# Nanobody variants against RimM

The target is ribosome maturation factor RimM from Bacillota.

Target sequence: MSNGRIVLAEVLRIRGLKGEIKVRMADGRPDRFPQGCKVMCASGRELTVTRYRVQDHFGYLQFAEIASAEEAQELVGETLLVNEERLPTPKKDHYYVKDLLGIQVFRADGSLLGTLQEVVENPAQDLYRIQTEEGKDILLPAVKSFIRQVDVKNKRMQVTLIEGME

Starting nanobody, numbered sequentially along the chain: QVQLQESGGGLVQPGGSLRLSCAASGFIENVAMESWVRQAPGEGREWVSFILPAGGITYYADSVKGRFTIARDNVKNTLYLLMDSLKSDDTAVYYCAKVAEDDDDNLLVYWGQGTQVTVSS

Predicted complex (target, then binder):
Amino acid sequence: MSNGRIVLAEVLRIRGLKGEIKVRMADGRPDRFPQGCKVMCASGRELTVTRYRVQDHFGYLQFAEIASAEEAQELVGETLLVNEERLPTPKKDHYYVKDLLGIQVFRADGSLLGTLQEVVENPAQDLYRIQTEEGKDILLPAVKSFIRQVDVKNKRMQVTLIEGME
Amino acid sequence: QVQLQESGGGLVQPGGSLRLSCAASGFIENVAMESWVRQAPGEGREWVSFILPAGGITYYADSVKGRFTIARDNVKNTLYLLMDSLKSDDTAVYYCAKVAEDDDDNLLVYWGQGTQVTVSS
């Protein structure tokens, strides 16, 4: 992530007659391009998203500035970027999985517990799988009573454990 | 104060089965996790299994996976542990534990009194 710009997608080809494009998504998140958000082409062109959907790790985008297949053709091969500070803020302490994988996990007393190896995604409640330094796996529900602090910038997470969990 | 009480422990032979139950004397708000924890003589506590009220998701320690089943009866507000193919290594006091959150997102852990399971020939 150099210079505060984050690659979100690569434009692969046009789709249809009204300027929709197919892109390869860097992360495939369905909330990556909210309606009205601004994105930058690597060439310097700025575009405003009017429609976004994702299917099978591909994104389909439409922009206010692009109304025809001919105009959309100019975008093929472009890289779509956003300033890091313009990424959608995760709702209610939700975190991107990419930011959690490999994060160092610390006990309440500050000692190292291990590393986060997996986010077990579940519609009702996500769980974090943590591998301890001794190689044991711990599964914690991703709730604030267990997950006390997450510092994505510094790659640190603090947890509270109950006796016997490790 | 809400109390948890386990029952169903006892003496069984290797390969046998038991069903543990955990009943609460009252309502516990904001339960995030219900679990079974065991402690063998001279050892620390081991978290055996848990179930999340949200979605009914279950997890098991590797030592019991495929042999134990955690289940919840929402009508009776009772947590169960069905234990099959018991081994001598399963000998322990088994505790029910319910993890709730207070209004400040602090852990509130309710422990049962424990029930002895002994697997011996």

All structures and binding effects described here are inferred by computation rather than observed in experiments.

## CDR3 and CDR1 along target residues 141 to 148

The first design changes N to G at position 106 in the binder's CDR3, where the asparagine hydrogen-bonds to target R148. Compared with the starting sequence, our initial baseline, this is expected to reduce affinity. The variant cannot be placed reliably on the target. Glycine may cost both a polar contact and some loop rigidity, and N106 stays.

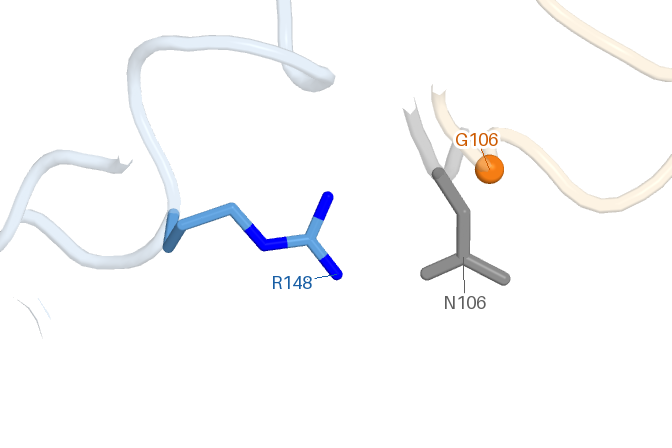
N to G at position 106, overlaid on the baseline pose near target R148, with the old side chain gray, the new residue orange and the target blue. The close-ups each come from a single predicted structure, whose polar contacts are dashed; a bond that most other predictions lack is treated as absent in the text.

Next comes M to I at position 33 in CDR1, where methionine rests against target P141 and F146. The mutation is computed to be unfavorable and is dropped. No dependable pose emerges, but a shorter, branched side chain plausibly fits these two rings less well than flexible methionine.

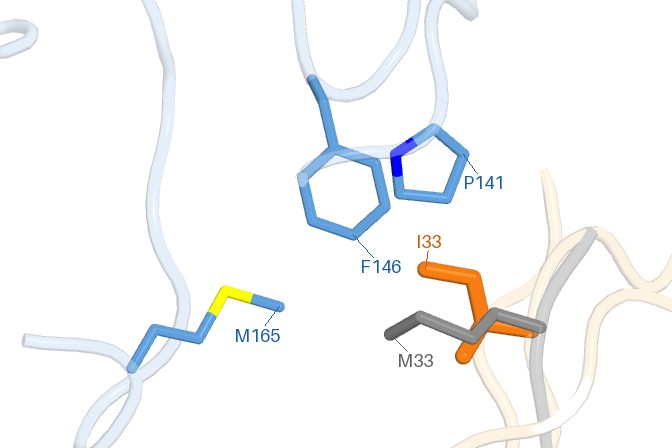
M to I at position 33, overlaid on the baseline pose with target P141, F146 and M165.

Back in CDR3, D to G at position 105 replaces a residue that lies against target K144 and hydrogen-bonds through its backbone to target R148. Predicted affinity falls sharply, so D105 remains. The new binding geometry is uncertain. Glycine has the same backbone groups, but its freedom may keep the loop from holding them in place.

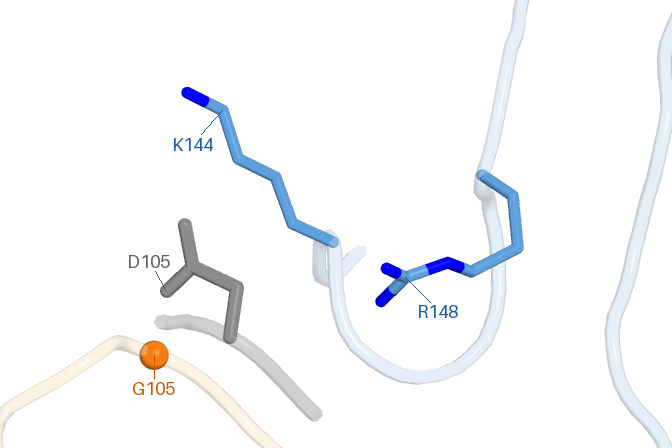
D to G at position 105, overlaid on the baseline pose with target K144 and R148.

## CDR2 at the target's A124 loop

The mutation A to G at position 54 removes a CDR2 methyl group from a residue touching target A124. The computed effect is about neutral, and the baseline is unchanged. G54 makes no consistent target contact, while binder E101 gains a hydrogen bond to the backbone of target K144. Either the alanine contributes little or the two changes offset each other.

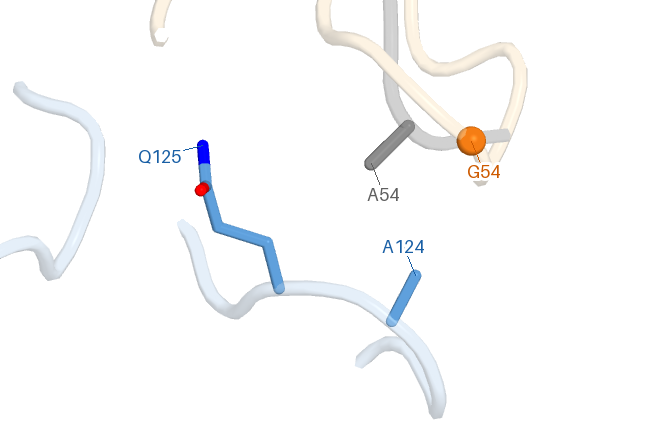
A to G at position 54, with target A124 and Q125.

One residue along, G to D at position 55 adds a side chain where glycine only grazes target A124. The modelled interface improves, and this design becomes the baseline. D55 sits against A124 and hydrogen-bonds to the target backbone at A124 and Q125. Loops often leave backbone NH groups available, and a short carboxylate is a good partner for them, which probably explains the gain.

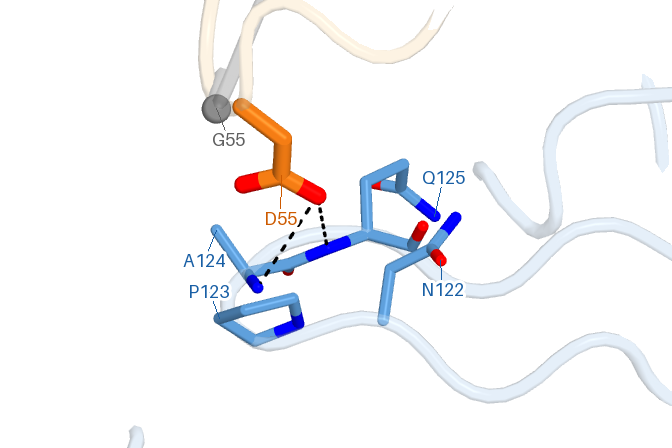
G to D at position 55, with target N122, P123, A124 and Q125.

## Contacts across the three CDRs

The next design combines M to W at position 33, I to T at position 57 in CDR2, and D to S at position 105. On the target, M33 touches P141 and F146, I57 touches N122, and D105 meets K144 and R148. Together the mutations are expected to reduce affinity greatly, and none is kept. Their contacts cannot be assigned with confidence. Tryptophan's bulk, threonine's smaller nonpolar surface or the lost aspartate could each contribute.

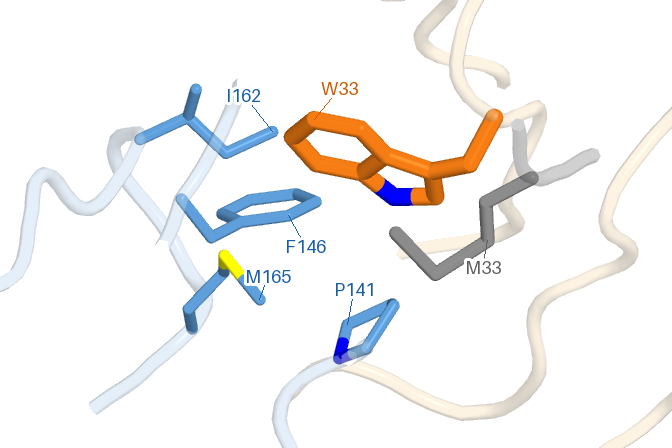
M to W at position 33, with target P141, F146, I162 and M165.

Another combination makes A to G at position 32 in CDR1, F to Y at position 50 in CDR2, and D to P at position 105. A32 only brushes target V143, F50 lies on target L127 and L139, and D105 contacts target K144 and R148. The modelled interface deteriorates severely, leaving the baseline as it is. There is no trustworthy pose to inspect. Proline could distort CDR3, or the tyrosine hydroxyl could sit poorly among leucines, but the effects cannot be separated.

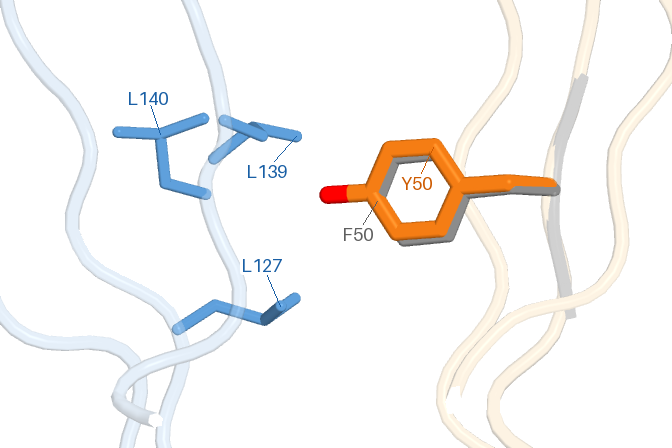
F to Y at position 50, overlaid on the baseline pose with target L127, L139 and L140.

In CDR2, L to V at position 52 shortens a side chain that touches target Q125 and L127 in the current baseline. This is computed to be unfavorable, and the baseline keeps leucine. V52 reaches only Q125, so the lost hydrophobic contact with L127 may be the cost in this background.

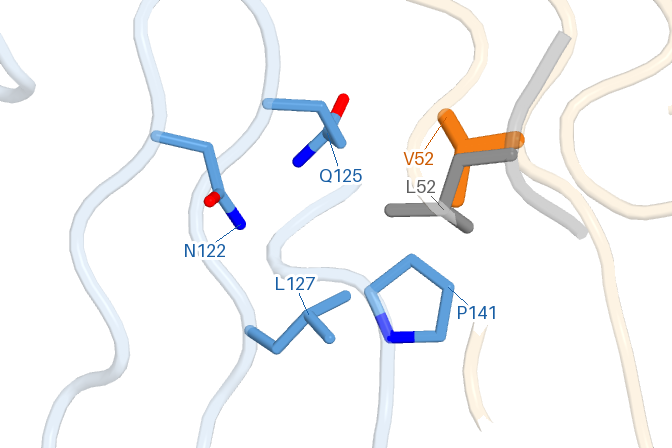
L to V at position 52, with target N122, Q125, L127 and P141.

The following design makes E to V at position 101 in CDR3. The glutamate lies against target V143 and S145, hydrogen-bonding to both the side chain and backbone of the serine. A large drop in affinity is predicted, and the mutation is set aside. Although the pose is unresolved, valine's side chain cannot form hydrogen bonds, which probably leaves S145 without a partner.

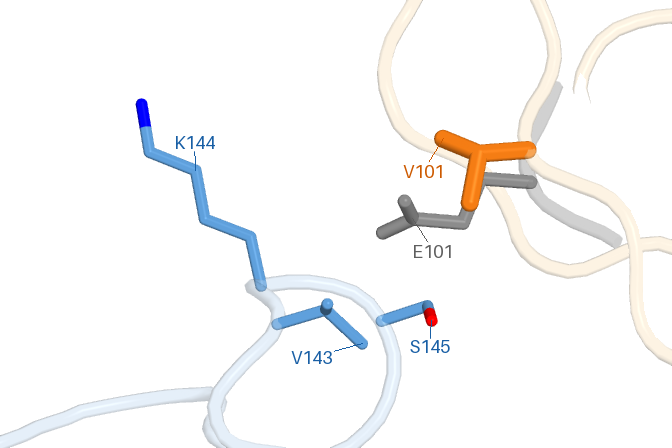
E to V at position 101, overlaid on the baseline pose with target V143, K144 and S145.

Farther along CDR3, V to H at position 109 alters a residue resting on target I162. The computed result is strongly unfavorable, so V109 stays. No reliable arrangement is found; a larger, more polar ring likely suits this aliphatic contact poorly.

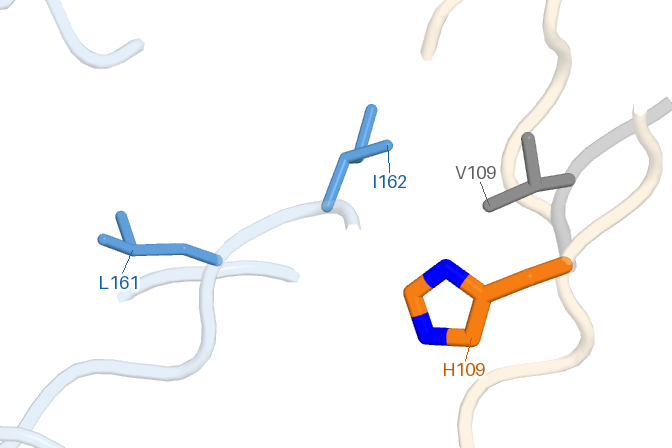
V to H at position 109, with target L161 and I162.

With F to L at position 50, an aliphatic side chain replaces the ring lying on target L127 and L139. This is expected to reduce affinity substantially, and F50 is retained. The new contacts are uncertain, but hydrophobicity alone seems insufficient here. The ring's reach and flat shape may matter.

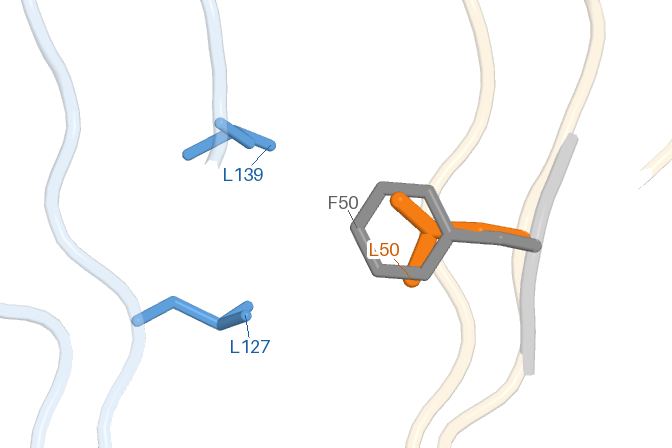
F to L at position 50, overlaid on the baseline pose with target L127 and L139.

Three acidic residues then change together: D to L at position 55, E to Q at position 101 and D to H at position 105. Their hydrogen bonds go, respectively, to the target backbone at A124 and Q125, to target S145 and to target R148. The modelled interface deteriorates markedly, and all three mutations are discarded. With no dependable pose, none can be singled out, though disturbing several polar contacts at once is a plausible cause.

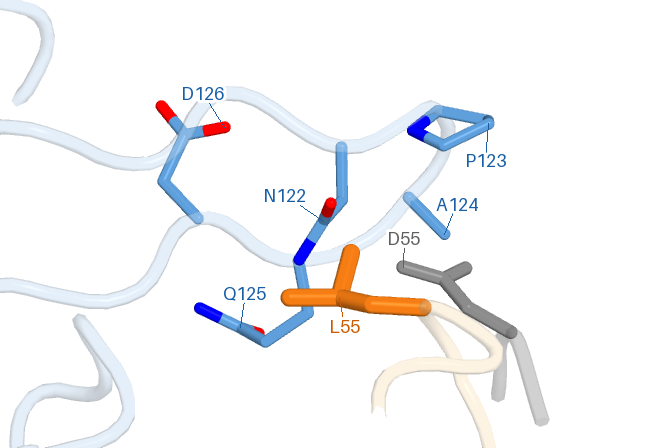
D to L at position 55, overlaid on the baseline pose with target N122 through D126.

## Around target P141, V143 and L127

In CDR1, A to F at position 32 puts a ring where alanine scarcely reaches target V143. The mutation is expected to enhance affinity greatly and joins D55 in the baseline. F32 contacts target P141, V143 and F146, while binder E101 loses its contact with V143. The larger side chain appears to cover a hydrophobic patch that alanine leaves mostly unused.

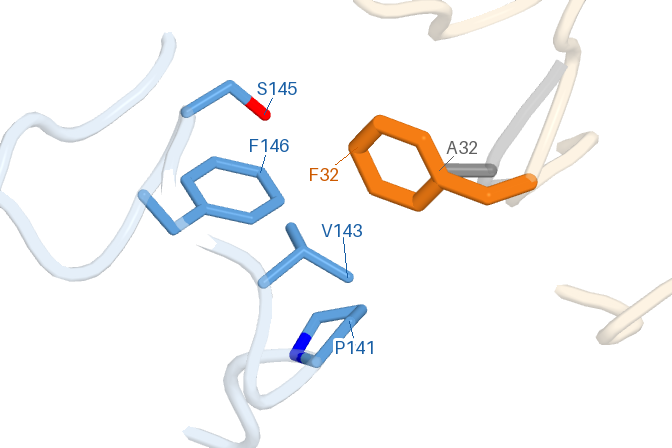
A to F at position 32, with target P141, V143, S145 and F146.

The next design brings together F to I at position 32, L to V at position 52 and E to S at position 101. Beforehand, F32 touches target P141, V143 and F146, L52 touches target Q125 and L127, and E101 hydrogen-bonds to the side chain and backbone of target S145. The combination is computed to be favorable and becomes the baseline.

I32 retains P141 and V143, V52 retains Q125, and S101 still hydrogen-bonds to S145. Elsewhere, binder M33 picks up target M165 and binder L107 picks up target T160, while D55 loses its hydrogen bond to target A124. Each mutated residue gives up some contact, so the local changes do not explain the gain, although a small shift in overall fit might. Since V52 alone is computed to be unfavorable in an earlier background, it may be tolerated here without being helpful.

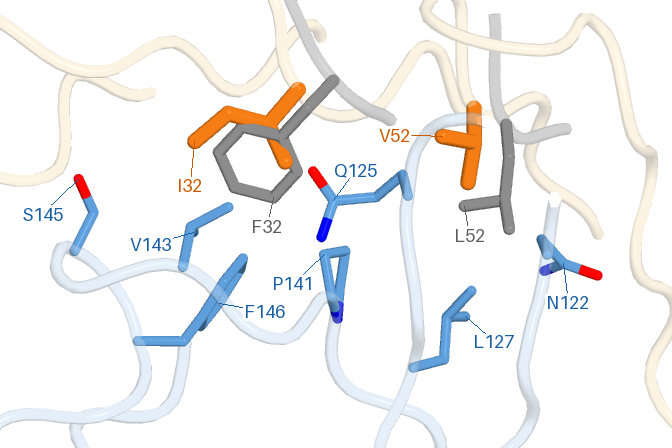
F to I at position 32 and L to V at position 52, with target N122, Q125, L127, P141, V143, S145 and F146.

In CDR2, Y to L at position 59 replaces a tyrosine that hydrogen-bonds to target N122 and lies on target L127 and L139. Predicted affinity drops steeply, and Y59 stays. L59 keeps only L139. Binder I32 trades target P141 and V143 for F146, and framework W47 loses target I162. New hydrogen bonds from W47 to the backbone of target G164 and from D55 to that of target A124 apparently do not compensate. The tyrosine may help orient the whole binder.

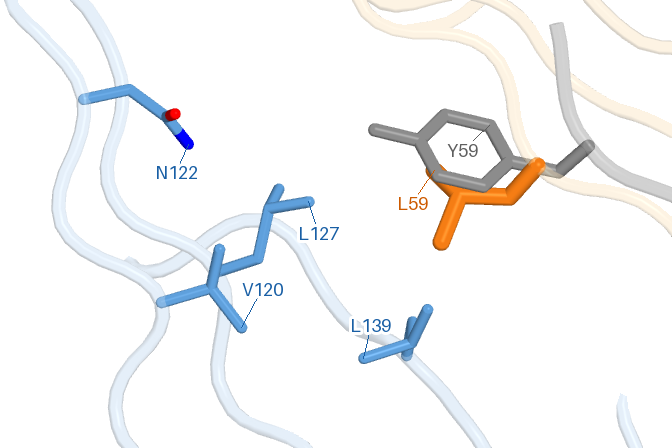
Y to L at position 59, with target V120, N122, L127 and L139.

## The whole interface

The best design of the series differs from the start by I32, V52, D55 and S101. Its interface is modelled with confidence, and its predicted affinity is far higher than that of the start.

Final sequence: QVQLQESGGGLVQPGGSLRLSCAASGFIENVIMESWVRQAPGEGREWVSFIVPADGITYYADSVKGRFTIARDNVKNTLYLLMDSLKSDDTAVYYCAKVASDDDDNLLVYWGQGTQVTVSS

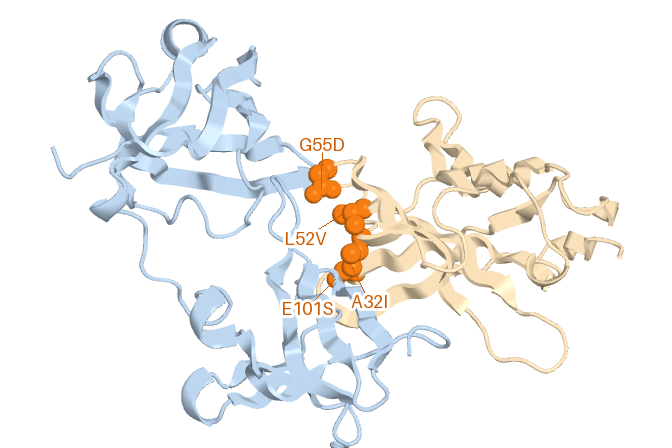
The final complex, with the target pale blue, the binder pale orange and side chains that differ from the start as orange spheres.

The predictions favor hydrophobic coverage of three target patches. Target P141, V143 and F146 suit a sizeable nonpolar residue, F or I, at binder position 32 alongside M33. Target L127 and L139 suit the binder's aromatic F50 and Y59. Target I162 is met by binder V109 together with W47, V99 and L107, the last three untested by mutation.

Around these patches, the predictions favor polar binder residues: aspartate at 55 for the target backbone near Q125, a hydrogen-bonding E or S at 101 for target S145, and D105 and N106 in the loop beside target R148. They disfavor glycine at 105 or 106, leucine in place of either CDR2 aromatic, isoleucine at 33, valine at 101 and histidine at 109.